# Tuning a nanobody against prefoldin subunit 6

The target is prefoldin subunit 6 from Dikarya, part of a chaperone complex that handles newly made proteins. The binding site combines helical surfaces with β-strands, one of which offers its backbone for pairing.

Target sequence: MTALQAKLQAASSEYSKLQLEMSTIVEARQRLDAQHSENELVNAEFTKLTSENTVYKQIGPVLVKQEQDDAKKDVKSRLEFIASEIKRVEAQLQDVQARSDKKKQEVRRVLPVP

Starting nanobody: QVQLVESGGGLVQAGASLRLSCAASGSTSGMIVIGMGWYRQAPGKQRELVAAIETSTGKTNYADSVKGRFTISRDRAKNMVYLQMNSLKPEDTAVYYCNFPNGIGSYVIESWGQGTQVTVSS

In silico complex, binder last:
Amino acid sequence: MTALQAKLQAASSEYSKLQLEMSTIVEARQRLDAQHSENELVNAEFTKLTSENTVYKQIGPVLVKQEQDDAKKDVKSRLEFIASEIKRVEAQLQDVQARSDKKKQEVRRVLPVP
Amino acid sequence: QVQLVESGGGLVQAGASLRLSCAASGSTSGMIVIGMGWYRQAPGKQRELVAAIETSTGKTNYADSVKGRFTISRDRAKNMVYLQMNSLKPEDTAVYYCNFPNGIGSYVIESWGQGTQVTVSS
Repeated sequence: MTALQAKLQAASSEYSKLQLEMSTIVEARQRLDAQHSENELVNAEFTKLTSENTVYKQIGPVLVKQEQDDAKKDVKSRLEFIASEIKRVEAQLQDVQARSDKKKQEVRRVLPVP
Repeated sequence: QVQLVESGGGLVQAGASLRLSCAASGSTSGMIVIGMGWYRQAPGKQRELVAAIETSTGKTNYADSVKGRFTISRDRAKNMVYLQMNSLKPEDTAVYYCNFPNGIGSYVIESWGQGTQVTVSS
């Protein structure tokens, strides 16, 4: 009885830790989505730029004048980086989900119910 | 994006008054409107701030050379910004530009009009 109780407690504890890890990964995914959406808006506005516009980048407390073509390139490069980070985080989520499902099955195997 | 058209410039005598208008059109969707301003540039000189009005507070700022003589105002319903210029002096002679800075993400995009000439003869 004590050995079976110890196995159930250990499996439940590991399952709980995986749920916390999954929650952390979901939060990271949400932050990347927000960053992607913001940069998509910037990219869309940059397609409308004319010679009557001047672009500055805010770096801390200062504004630094930017050439329009350089600013456009920077935003597109940032979008590509964010997209690759989203794919990496999605793979992490799939992995944690698979480990969580496996641990959930271990808990079910210990229980006496059919 | 915002498009700006200035009007109201002209040739006047010293001591006269003029009222400049700036019509703002277009969309600021997804951007934070920082404010509106008037700048001027005399031949051979750098463009300088004349007056500005901050969107969120309505606070105004004026160049020392125009304080007490010039008044910036706006009409939000008509998307207009104005510069009332009283007691004009020959040194006020310049091309006057409307300015409309907007923030988006970590960038600020300034929009400028084409300018309106003000000439003050002695």

All structures and changes in binding here come from computation, not measurement. Numbering runs sequentially along each chain, without an antibody scheme.

Initially, binder residues 106 to 110, in the CDR3 loop, form backbone hydrogen bonds with target Gln58, Tyr56 and Thr54, while CDR1 lies beside target Glu45. Every substitution is in the binder, and each mutant is compared with the parent, the best design so far.

## Gly105→Ala and Tyr107→Phe

Could Gly105→Ala with Tyr107→Phe give the binder a tighter hold? No, the predicted hold is looser.

In the parent, Gly105 grazes target Glu38 and Val42, while Tyr107 rests against target Val42, Phe46, Lys57 and Val75. The mutant cannot be placed reliably, so either the added methyl or the missing hydroxyl could be responsible. The parent stays.

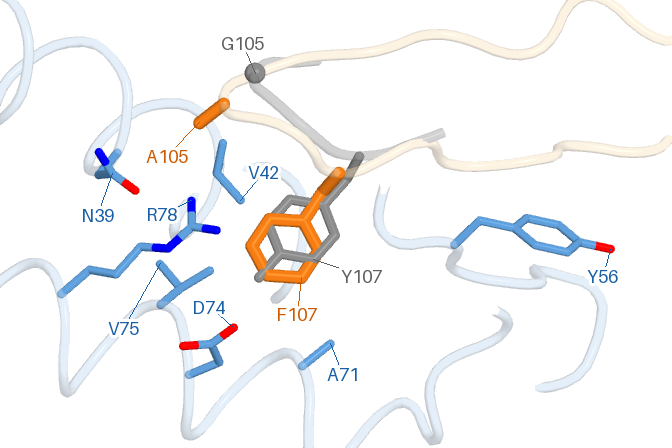
Tyr107→Phe and Gly105→Ala near target Val42, Tyr56 and Val75, with old side chains gray, new ones orange and target residues blue. Throughout, dashed lines are the polar contacts of just the one model drawn; the text counts only contacts that most of the models share.

## Ile109→Thr and Ser111→Gln

What is your verdict on Ile109→Thr with Ser111→Gln: tighter, looser or the same? Looser, by prediction, so neither is kept.

Ile109 sits against target Phe46, Leu49 and Asn53, and Ser111 brushes target Glu52 and Asn53. Polar threonine may suit that largely oily patch poorly, though the mutant's own contacts are uncertain.

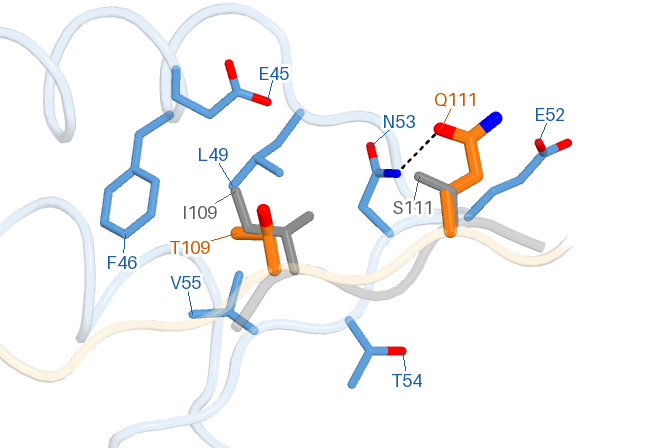
Ile109→Thr and Ser111→Gln beside target Phe46, Leu49, Glu52 and Asn53.

## Gly105→Ser, Glu110→Ser and Ser111→Gly

Does binding get better or worse with Gly105→Ser, Glu110→Ser and Ser111→Gly? Most likely worse, the prediction says, and the parent stands.

Gly105 and Ser111 hardly meet the target, but Glu110 pairs with the backbone of target Thr54 and both touches and hydrogen-bonds to target Tyr56. Serine is probably too short to reach that tyrosine, although no dependable arrangement emerges to show it.

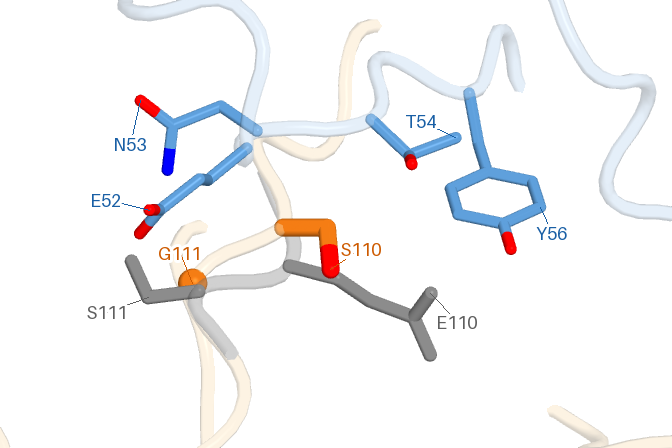
Glu110→Ser and Ser111→Gly with target Glu52, Asn53, Thr54 and Tyr56.

## Tyr107→Phe and Glu110→Ser

Would Tyr107→Phe with Glu110→Ser damage the interface? Yes, binding is expected to suffer, and both are dropped.

The ring against target Val42 and Phe46 loses its hydroxyl, and the side chain against target Tyr56 shrinks. How this mutant sits is unclear, and neither substitution is tested alone.

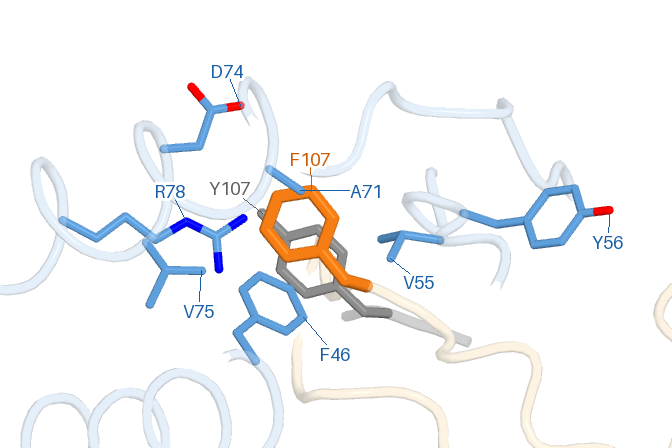
Tyr107→Phe among target Phe46, Val55, Asp74 and Val75.

## Ser29→Leu, Met31→Tyr and Ser111→Thr

Do Ser29→Leu, Met31→Tyr and Ser111→Thr raise binding? They don't; they lower predicted binding and are discarded.

Ser29 has no lasting target contact, Ser111 only a marginal one, and Met31 leans on target Glu45. A rigid ring may fit there less easily than flexible methionine, but the mutant's placement is too doubtful to tell.

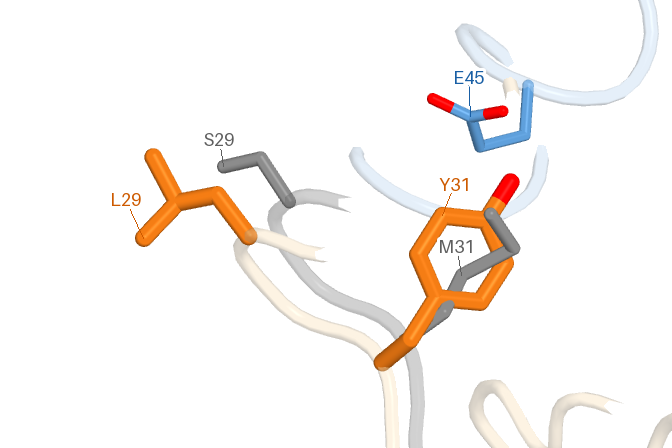
Met31→Tyr and Ser29→Leu shown with target Glu45.

## Val108→Phe and Ser111→Thr

Could Val108→Phe with Ser111→Thr tighten the hold? No, the modelled hold loosens, so the parent remains.

Val108 pairs with the backbone of target Tyr56 and touches target Leu63. Valine's branched side chain favors strand geometry, which bulky phenylalanine may support less well. No trustworthy structure is available to check this.

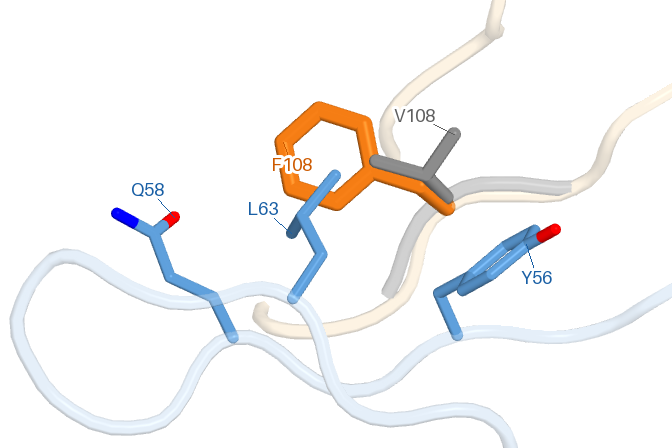
Val108→Phe beside target Tyr56, Gln58 and Leu63.

## Thr28→Ser, Gly30→Ser and Tyr107→Trp

Is binding tighter, looser or the same with Thr28→Ser, Gly30→Ser and Tyr107→Trp? Tighter, as computed, and this mutant becomes the parent.

Trp107 keeps tyrosine's partners and also reaches target Val55, Gln66, Ala71 and Asp74, suggesting that its larger ring better fills the space between helices and strand. In CDR1, two positions without steady contacts now engage: both serines hydrogen-bond to target Glu45, and Ser30 touches target Leu41. Either loop could supply the gain.

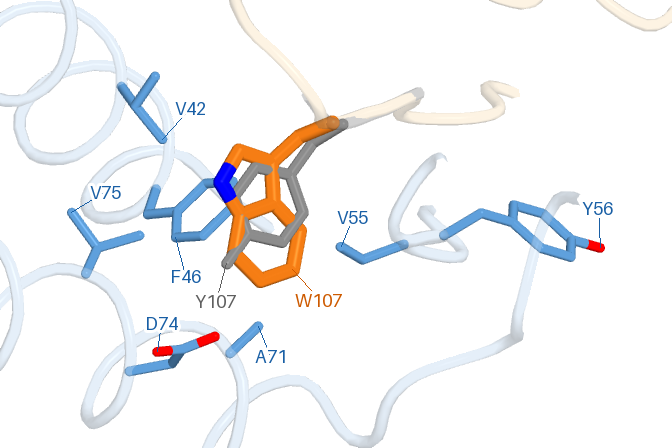
Tyr107→Trp among target Val42, Phe46, Val55, Ala71 and Val75.

## Trp107→Glu and Val108→Thr

Can you tell whether Trp107→Glu with Val108→Thr makes binding better or worse? Far worse, by prediction, and neither is retained.

The mutant finds no convincing placement. Glutamate would bring charge into tryptophan's mostly nonpolar surroundings, near acidic target Asp74, while threonine would put a hydroxyl by target Leu63. Both are plausible costs.

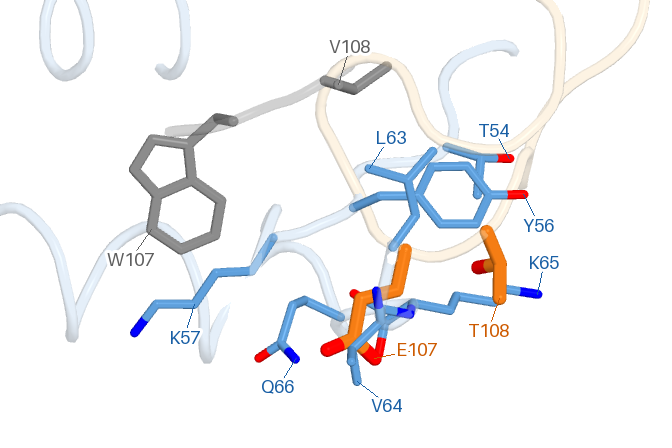
Trp107→Glu and Val108→Thr laid onto the parent's pose, near target Tyr56, Lys57, Leu63 and Gln66.

## Gly35→Val and Asn102→His

Would Gly35→Val with Asn102→His harm the interface? No, predicted binding holds about level, and the parent is kept.

Neither position steadily touches the target before or after. Elsewhere, binder Ser30 loses its hydrogen bond to target Glu45, which suggests that this bond is dispensable.

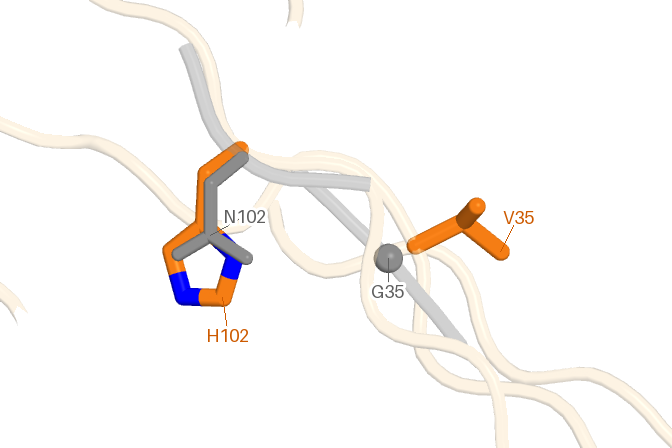
Gly35→Val and Asn102→His, with no target residue close enough to draw.

## Ile104→Leu, Gly105→Asn and Trp107→Val

Does combining Ile104→Leu, Gly105→Asn and Trp107→Val raise binding? It doesn't; computed binding falls steeply, and the mutant is set aside.

Ile104 lies on target Leu41, Val42 and Glu45, and Gly105 skims target Glu38. The new contacts are unresolved, but valine could hardly cover the surface that Trp107 spans, and the other substitutions may disturb the fit along the helix.

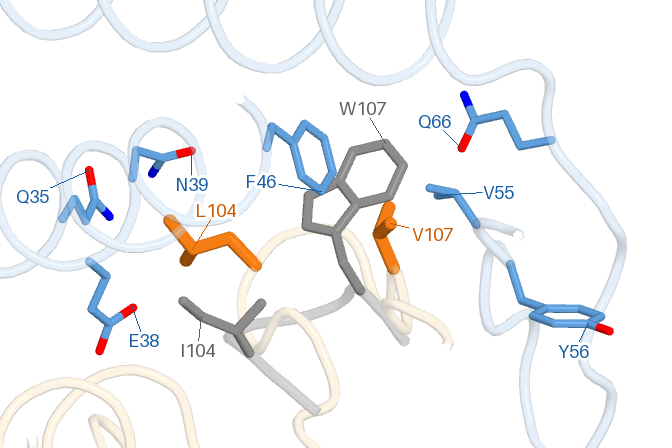
Trp107→Val and Ile104→Leu with target Glu38, Phe46, Val55 and Gln66.

## Ser30→Ala and Ser111→Asn

Could Ser30→Ala with Ser111→Asn strengthen the grip? No, a looser grip is predicted, so both serines stay.

Asn111 preserves the hydrogen bond that Ser111 makes to target Asn53 in this parent. Ala30 still touches target Leu41 but loses the bond to target Glu45. That loss may contribute, yet it was tolerated earlier, so the contacts do not fully explain the result.

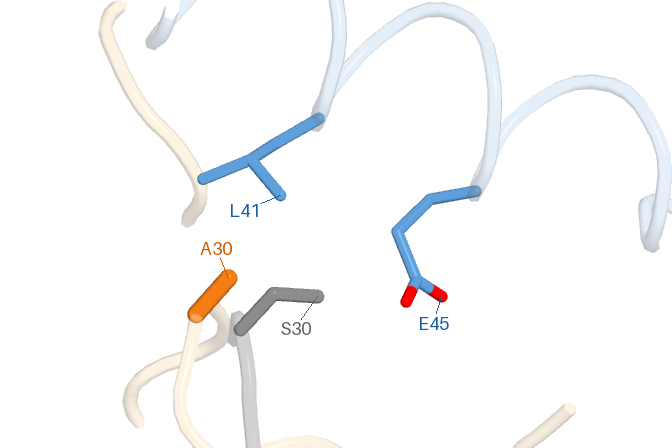
Ser30→Ala beside target Leu41 and Glu45.

## Ile32→Thr and Ser106→Gly

What is your call on Ile32→Thr with Ser106→Gly: tighter, looser or unchanged? Tighter in the prediction, and both pass into the parent.

Position 32 has no steady target contact either way, and position 106 keeps its backbone hydrogen bond to target Gln58. Glycine might let the loop settle more easily, but these contacts reveal no cause.

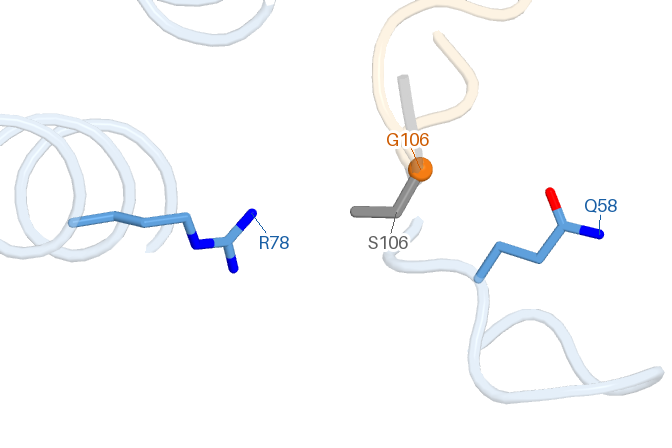
Ser106→Gly near target Gln58 and Arg78.

## Ser30→Asp, Gly106→Ala and Glu110→Asp

Does binding improve or worsen with Ser30→Asp, Gly106→Ala and Glu110→Asp? It is expected to worsen, leaving the parent in place.

Position 30 still touches target Leu41, and the backbone bonds to target Gln58 and Thr54 survive. Asp110, however, loses both the packing and the hydrogen bond with target Tyr56. Aspartate keeps glutamate's charge but is one carbon shorter, so reach may matter, though the other substitutions could share the blame.

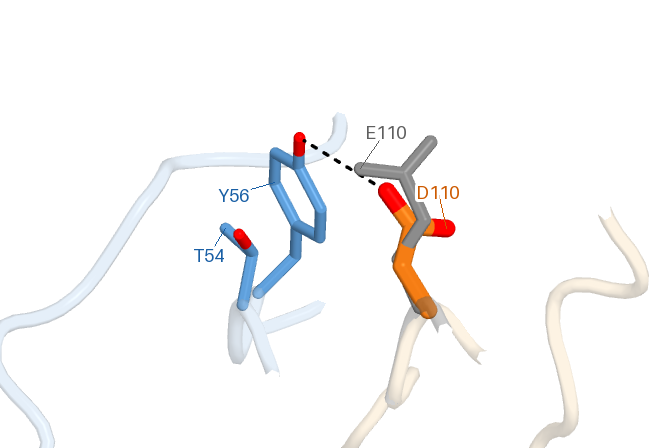
Glu110→Asp beside target Thr54 and Tyr56.

## Val108→Leu and Glu110→Ser

Would Val108→Leu with Glu110→Ser damage the interface? Yes, predicted binding suffers badly, and neither is adopted.

Both parent residues pair with the target's strand and press against its Tyr56. Leucine favors strands less than valine does, and serine lacks glutamate's reach, so together they may unsettle the pairing. The mutant's position on the target remains uncertain.

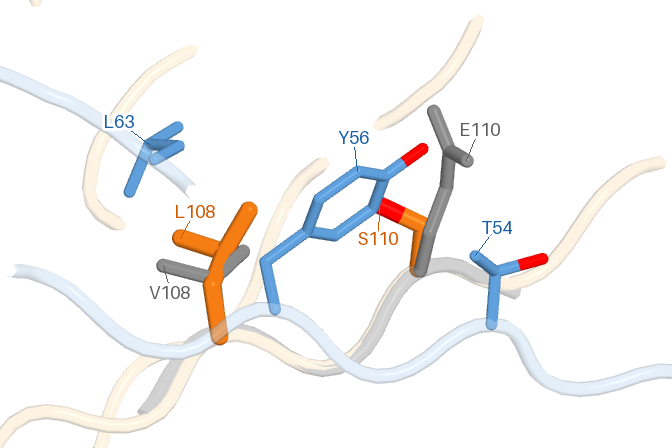
Val108→Leu and Glu110→Ser with target Thr54, Tyr56 and Leu63.

## Val33→Pro and Pro101→Leu

Do Val33→Pro and Pro101→Leu raise binding? They do, by a large predicted margin, making this mutant the parent.

Neither position has a steady target contact, before or after, so the effect is presumably indirect. Proline restricts the backbone, and adding one to CDR1 while removing one from CDR3 may favor the loops' bound shapes.

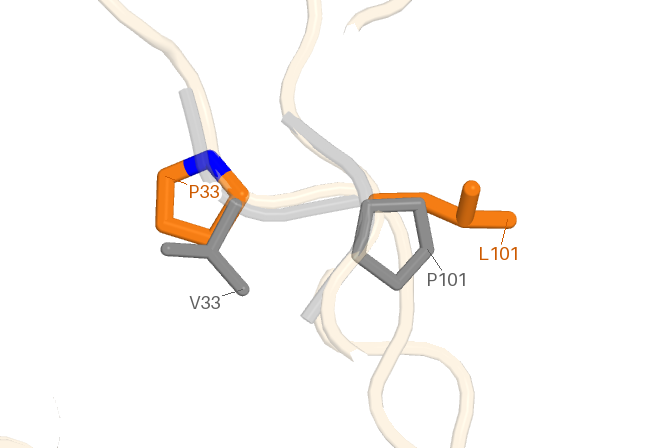
Val33→Pro and Pro101→Leu, with no target residue near enough to show.

## Trp107→Leu and Glu110→Tyr

Could Trp107→Leu with Glu110→Tyr give a tighter hold? No, the computed hold is far looser, and the parent stays.

In this parent, Trp107 and Glu110 both touch target Tyr56. Leucine is oily but lacks tryptophan's broad face, and tyrosine may crowd the space by target Thr54 and Tyr56. Neither idea can be checked, since the mutant has no reliable binding geometry.

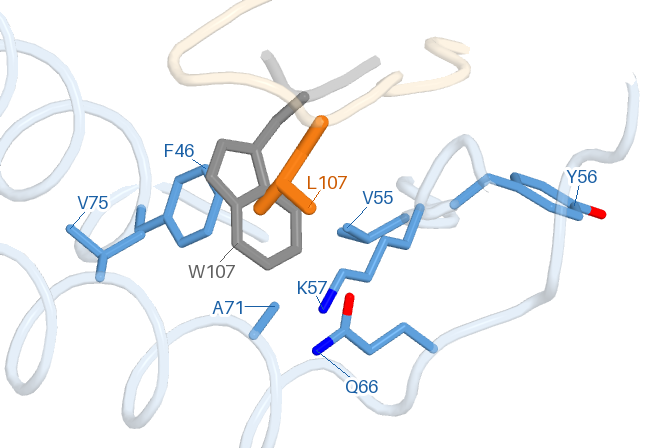
Trp107→Leu among target Phe46, Val55, Tyr56 and Val75.

## Ser30→Pro, Met31→Leu and Gly106→Ser

Is binding tighter, looser or the same with Ser30→Pro, Met31→Leu and Gly106→Ser? About the same, as modelled, so the parent is retained.

Pro30 keeps touching target Leu41 and trades a hydrogen bond for packing against target Glu45. Leu31 takes over methionine's contact with that glutamate, and Ser106 keeps the backbone bond to target Gln58. Binder Ser28 loses its bond to target Glu45, and Trp107 its contact with target Tyr56, apparently at little net cost.

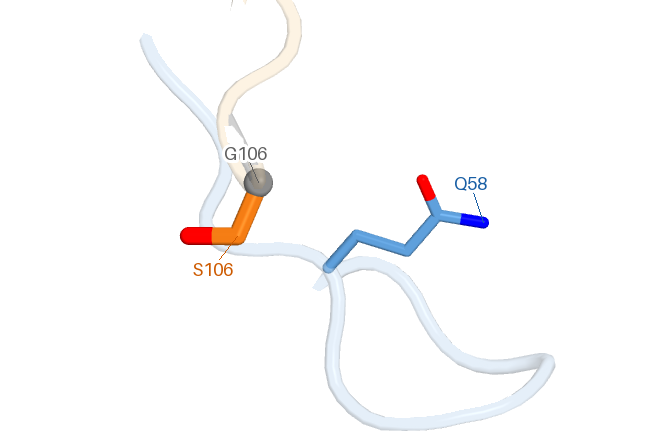
Gly106→Ser beside target Gln58.

## The resulting design and what the target wants

The best design carries Thr28→Ser, Gly30→Ser, Ile32→Thr, Val33→Pro, Pro101→Leu, Ser106→Gly and Tyr107→Trp. It is predicted to bind far better than the start, with a confidently modelled interface.

Final sequence: QVQLVESGGGLVQAGASLRLSCAASGSSSSMTPIGMGWYRQAPGKQRELVAAIETSTGKTNYADSVKGRFTISRDRAKNMVYLQMNSLKPEDTAVYYCNFLNGIGGWVIESWGQGTQVTVSS

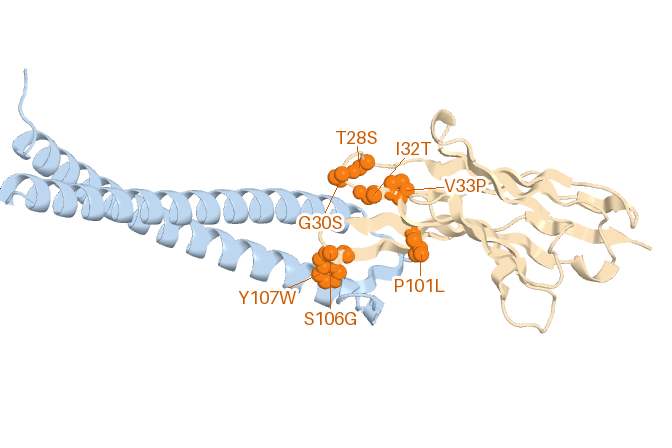
The final complex, with the target pale blue, the binder pale orange and side chains that differ from the start as orange spheres.

The predictions favor a CDR3 strand paired with the backbone of target Thr54, Tyr56 and Gln58. Along it, they favor broad tryptophan at 107, compact valine at 108, oily isoleucine at 109 and glutamate at 110, long enough to reach target Tyr56. Binder Ile104 covers the neighboring helix, with glycine retained at 105.

CDR1 meets target Leu41 and Glu45 through Ser28, Ser30 and Met31, although its individual hydrogen bonds appear negotiable. Away from the interface, binder Pro33 and Leu101 are favored as a pair.

Because the substitutions come in groups, these preferences remain inferences. Within that limit, the predictions argue against a smaller or charged side chain at binder position 107, extra bulk at 108, polarity at 108 or 109, and a shorter or aromatic side chain at 110.